Researcher: The sulfur carrier protein ThiS, from Betaproteobacteria, presents exposed hydrophobic side chains alongside charges of both signs. How can an antibody Fv cover such a surface without stranding a charge away from water?

The target sequence is: MTPPPPEATVHFNDHPLPCPEGLTLAALLEQQGVNPARVATALNARFVPREARAQTPLRAGDVVVTFEAIVGG

The starting Fv is: VH: EVQLVQSGAEVKKPGSSVKVSCKASGYSFSGSAISWVRQAPGQGLEWMGEIYVDYDLIYYAQKFQGRVTITADESTSTAYMELSSLRSEDTAVYYCARRDVLGASPAYWGQGTLVTVSS VL: NFMLTQPHSVSESPGKTVTISCTRSSGNIENAGVQWYQQRPGSAPTTVIYRNKNRASGVPDRFSGSIDSSSNSASLTISGLKTEDEADYYCQSLDLDTPRRVFGGGTKLTVL

Modeller: We can compare substitutions, numbering residues sequentially along each chain. Every complex here is modelled, and every outcome is a prediction rather than a measurement.

Researcher: What does light-chain p.Arg101Met, in CDR-L3, do?

Modeller: It gives a predicted loss. Arginine only grazes target Gly72 and Gly73, and the variant cannot be placed reliably, so the contacts explain little.

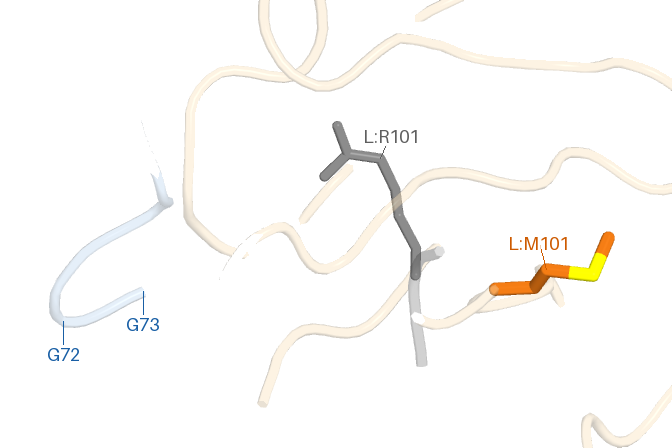
Light-chain p.Arg101Met near target Gly72 and Gly73, with the old side chain gray, the new one orange and target residues blue. Dashes in these pictures mark polar contacts in a single prediction; only those that persist from model to model count as bonds in the text.

Researcher: And heavy-chain p.Leu57His, in CDR-H2?

Modeller: That is predicted to be harmful. Leucine rests against target Ala45, Phe47 and Phe67. Histidine's placement is uncertain, but its polar ring may suit this hydrophobic patch poorly.

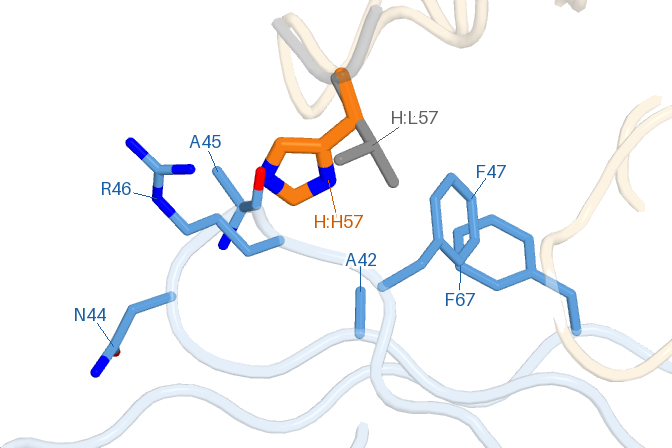
Heavy-chain p.Leu57His, overlaid on the earlier pose, with target Ala45, Phe47 and Phe67.

Researcher: What about light-chain p.Asp97Ser, in CDR-L3?

Modeller: A predicted loss. Aspartate touches target Pro49, forms a salt bridge with target Arg50 and hydrogen-bonds to its backbone. No dependable pose emerges, though neutral serine cannot supply that charge pairing.

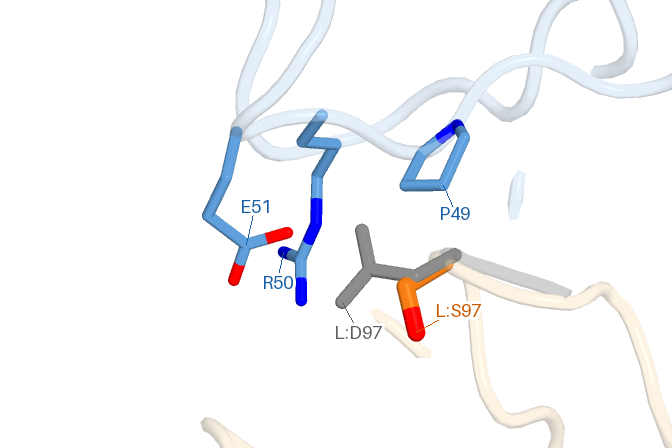
Light-chain p.Asp97Ser, overlaid on the earlier pose, with target Pro49, Arg50 and Glu51.

Researcher: Suppose light-chain p.Asn31Asp, in CDR-L1, comes with light-chain p.Pro99Leu, in CDR-L3?

Modeller: The pair is predicted to be harmful. Asparagine touches target Ala37 and hydrogen-bonds to target Arg38, while proline meets target Phe47. The new arrangement is unresolved, and neither substitution can be blamed alone.

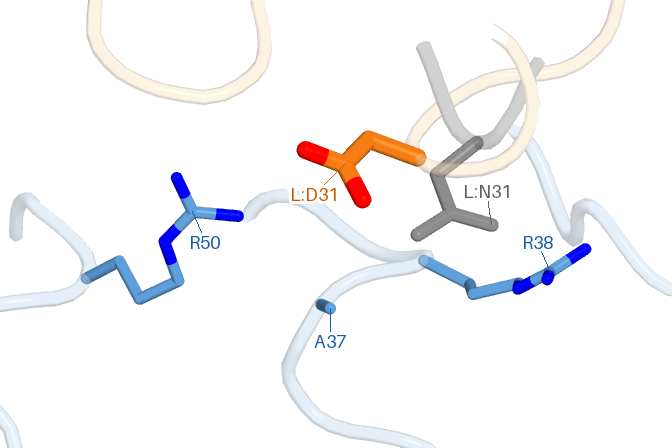
Light-chain p.Asn31Asp with target Ala37, Arg38 and Arg50.

Researcher: How does light-chain p.Gly33Arg fare in CDR-L1?

Modeller: It brings a predicted loss, so the starting design remains the current lead. Glycine just brushes target Ile70. Arginine might crowd that spot, although its position is uncertain.

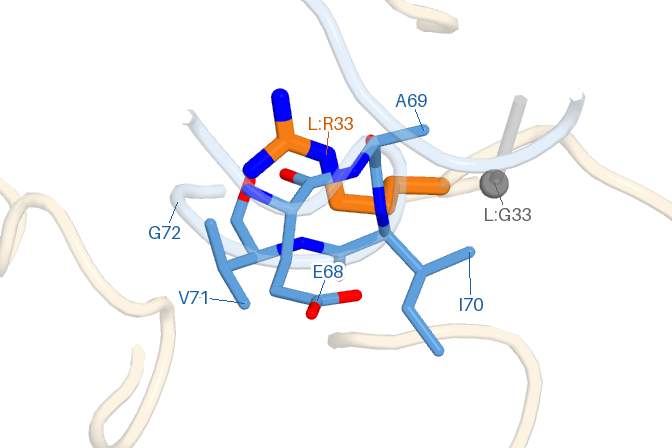
Light-chain p.Gly33Arg, overlaid on the earlier pose, with target Ala69, Ile70 and Val71.

Researcher: And heavy-chain p.Asp54Lys, in CDR-H2?

Modeller: A predicted gain, making this the current lead. Aspartate has no lasting target contact, whereas lysine forms a salt bridge with target Asp14. Its reach and positive charge apparently outweigh a lost contact between heavy-chain Tyr55 and target Phe67.

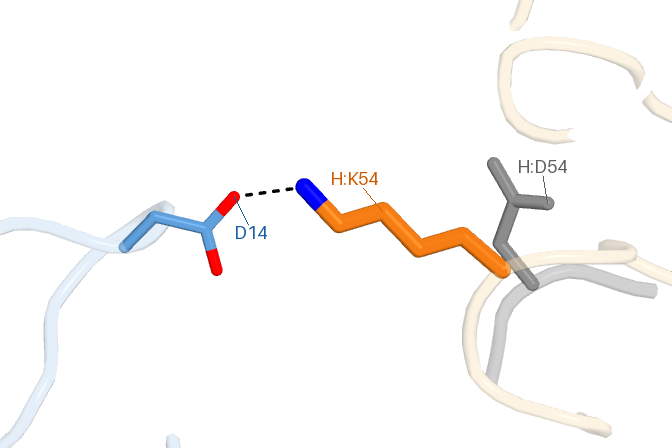
Heavy-chain p.Asp54Lys with target Asp14.

Researcher: What follows from light-chain p.Leu96Tyr, in CDR-L3?

Modeller: A large predicted loss. Leucine nestles among target Arg38, Val39, Ala40 and Arg50. Tyrosine's bigger, rigid ring may not fit, though there is no trustworthy pose to confirm it.

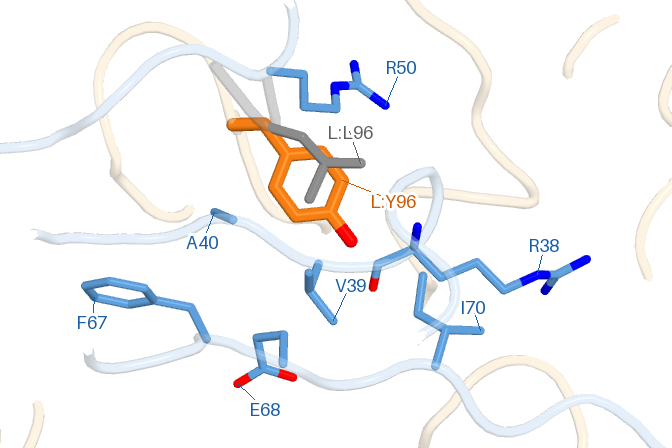
Light-chain p.Leu96Tyr with target Arg38, Val39, Ala40 and Arg50.

Researcher: What does heavy-chain p.Leu57His do on the current lead?

Modeller: Again it is predicted to be harmful. The binder shifts, and histidine trades target Phe47 and Phe67 for target Asn44, Val63 and a backbone hydrogen bond at Ala45. Heavy-chain Tyr52 exchanges target Phe47 for Val65, and heavy-chain Tyr55 hydrogen-bonds to target Asn13's backbone. These additions seemingly cannot repay the lost aromatic packing.

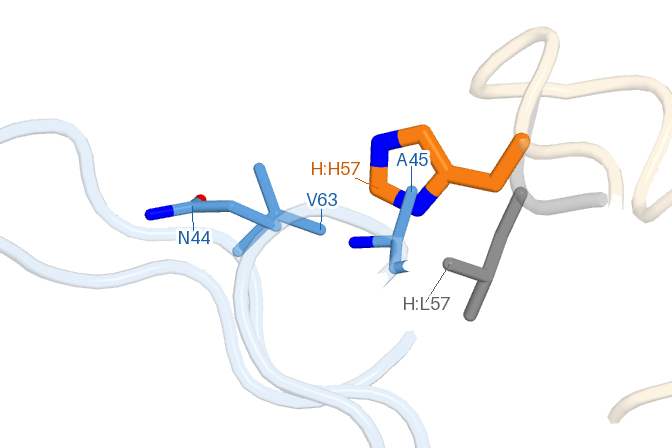
Heavy-chain p.Leu57His, with the old binder overlaid on the new pose, near target Asn44, Ala45 and Val63.

Researcher: And heavy-chain p.Ser35Gly, in CDR-H1?

Modeller: It is predicted to be harmless, with no clear gain, and is not kept. Serine's hydrogen bond to the backbone of target Gly73 disappears and the pose moves, suggesting that this bond is dispensable.

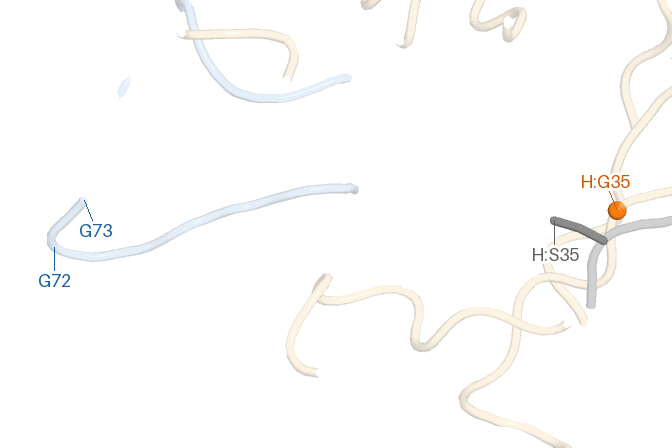
Heavy-chain p.Ser35Gly with target Gly72 and Gly73.

Researcher: The next round pairs heavy-chain p.Leu102His, in CDR-H3, with light-chain p.Arg51Lys, in CDR-L2. What happens?

Modeller: Together they are predicted to be helpful, and both carry forward. Leucine only skims target Glu68, and arginine target Ala69 and Val71. Histidine now hydrogen-bonds to the target backbone at Thr66, and lysine at Ala69. Either bond could contribute, but their effects cannot be separated.

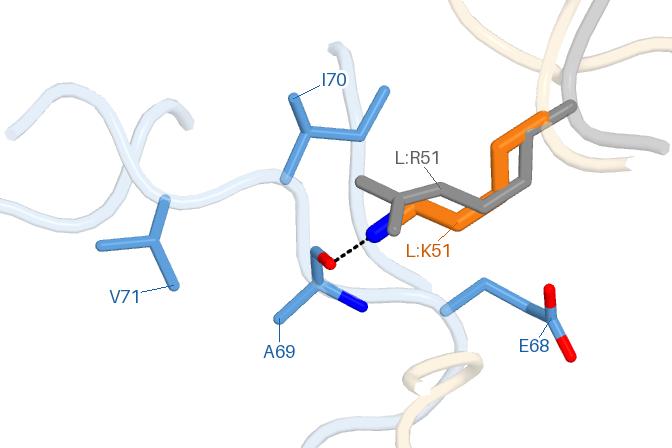
Light-chain p.Arg51Lys with target Ala69, Ile70 and Val71.

Researcher: What about heavy-chain p.Tyr52Leu, in CDR-H2?

Modeller: It yields a predicted gain and joins the current lead. Tyrosine contacts target Phe47 and Phe67, leucine only the latter. However, heavy-chain Tyr59 now reaches target Phe67, and heavy-chain His102 meets target Asn13. The smaller side chain may let its neighbours settle closer.

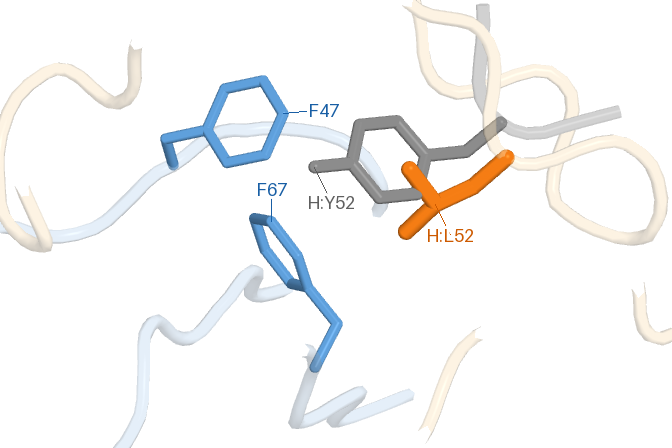
Heavy-chain p.Tyr52Leu with target Phe47 and Phe67.

Researcher: And light-chain p.Pro99Glu?

Modeller: The predicted loss is large. Proline lies against target Phe47 and Phe67. Glutamate cannot be positioned with confidence, but burying a carboxylate against those rings would probably be costly.

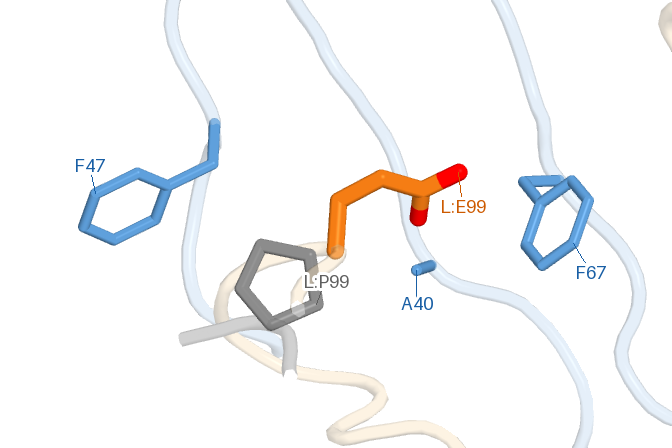
Light-chain p.Pro99Glu with target Ala40, Phe47 and Phe67.

Researcher: How about light-chain p.Pro99Thr?

Modeller: That is predicted to be very harmful too. Threonine retains both target phenylalanines, so local contacts do not explain it. Elsewhere, heavy-chain Tyr55 gains target Val63, while light-chain Glu30 loses its salt bridge with target Arg38. Proline's constrained backbone may help shape the loop.

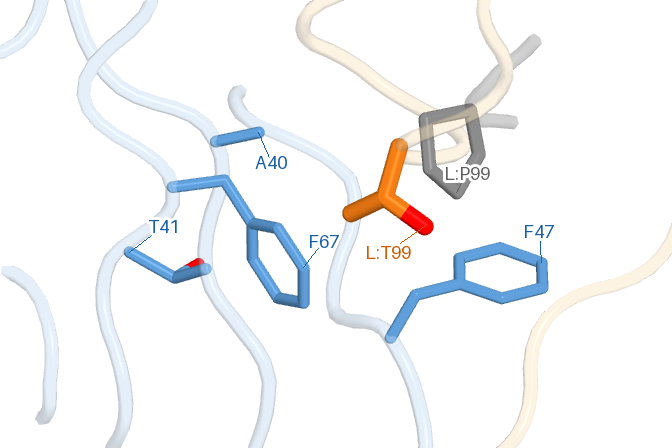
Light-chain p.Pro99Thr with target Ala40, Phe47 and Phe67.

Researcher: What does heavy-chain p.Leu57Asp do?

Modeller: It causes a large predicted loss. Aspartate keeps leucine's contact with target Ala45 but loses target Phe47. As with histidine, polarity appears unwelcome here, and a full charge more so.

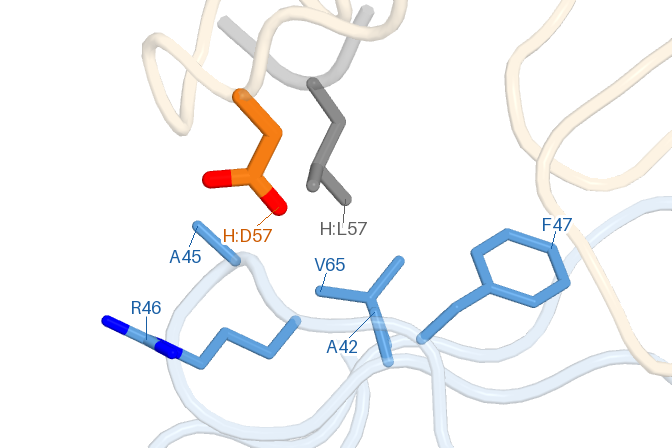
Heavy-chain p.Leu57Asp with target Ala42, Ala45, Phe47 and Val65.

Researcher: And light-chain p.Glu30Asp, in CDR-L1, with light-chain p.Pro99Ile?

Modeller: This round is predicted to be strongly harmful. The shorter aspartate scarcely reaches target Arg38, losing the salt bridge. Isoleucine keeps both target phenylalanines and adds target Ala40, and heavy-chain Tyr55 gains target Val63. But heavy-chain Leu57 leaves target Phe47, light-chain Leu96 leaves target Arg50, and light-chain Asn31 loses its hydrogen bond to target Arg38. Either substitution could drive that disruption.

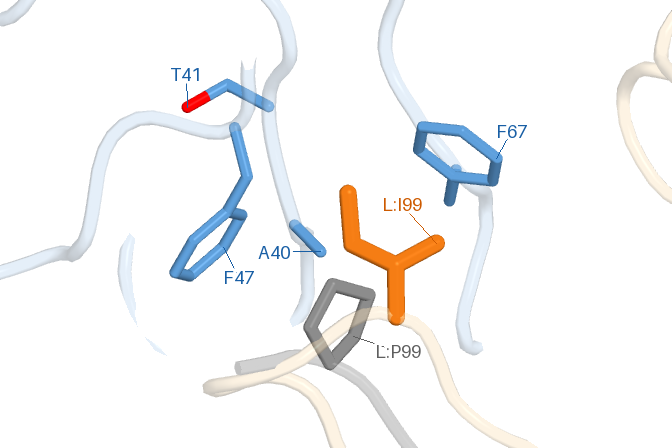
Light-chain p.Pro99Ile with target Ala40, Phe47 and Phe67.

Researcher: What about light-chain p.Asp97Trp?

Modeller: Another large predicted loss. Tryptophan leans on target Arg50 and Glu51 without aspartate's salt bridge or backbone hydrogen bond, and light-chain Leu96 loses target Arg50. Bulk seems a poor replacement for matched charge.

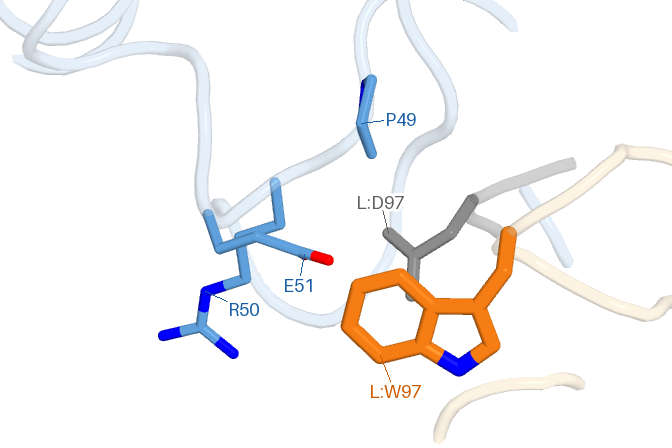
Light-chain p.Asp97Trp with target Pro49, Arg50 and Glu51.

Researcher: And light-chain p.Lys51Ser?

Modeller: It is predicted to be helpful and is kept. Lysine touches target Ala69 and Ile70, serine only the latter. Meanwhile, heavy-chain Leu57 gains target Val65 and light-chain Pro99 gains target Ala40. A short side chain here may let the Fv sit more snugly.

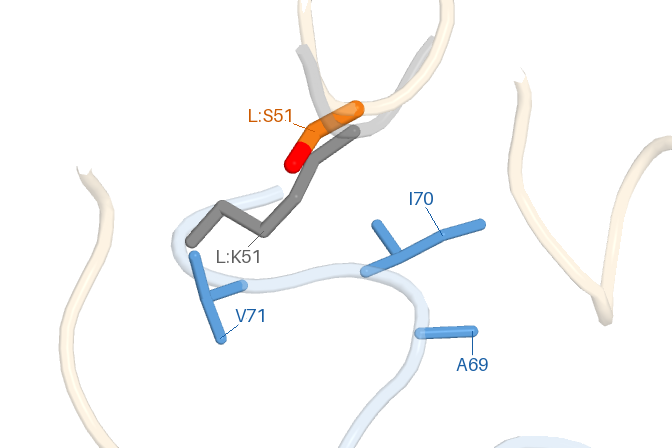
Light-chain p.Lys51Ser with target Ala69, Ile70 and Val71.

Researcher: Which design comes out best overall?

Modeller: The one carrying heavy-chain p.Tyr52Leu, p.Asp54Lys and p.Leu102His, plus light-chain p.Arg51Ser. It shows a large predicted gain over the start, with moderate confidence in its modelled interface.

Its sequence is: VH: EVQLVQSGAEVKKPGSSVKVSCKASGYSFSGSAISWVRQAPGQGLEWMGEILVKYDLIYYAQKFQGRVTITADESTSTAYMELSSLRSEDTAVYYCARRDVHGASPAYWGQGTLVTVSS VL: NFMLTQPHSVSESPGKTVTISCTRSSGNIENAGVQWYQQRPGSAPTTVIYSNKNRASGVPDRFSGSIDSSSNSASLTISGLKTEDEADYYCQSLDLDTPRRVFGGGTKLTVL

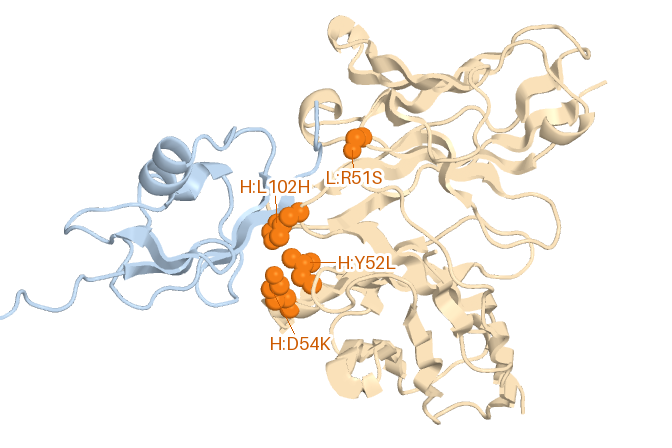
The final complex, with the target pale blue, the binder pale orange and side chains that differ from the start as orange spheres.

Researcher: So what does this target want from a binder?

Modeller: The predictions favor hydrophobic cover over target Phe47 and Phe67, supplied by heavy-chain Leu52, Leu57 and Tyr59 and light-chain Pro99, with light-chain Leu96 beside target Val39 and Ala40. Around that core they favor opposite charges: heavy-chain Lys54 for target Asp14, and light-chain Asp97 for target Arg50. Small serine is preferred at light-chain position 51. Heavy-chain His102 and light-chain Glu30 and Asn31 are supported only by paired substitutions.

They disfavor polar or charged replacements against the phenylalanines, bulky residues at light-chain positions 33 and 96, and replacing light-chain Asp97, Pro99 or Arg101. A side chain's own contacts can mislead, so judge each substitution by how the whole modelled interface responds.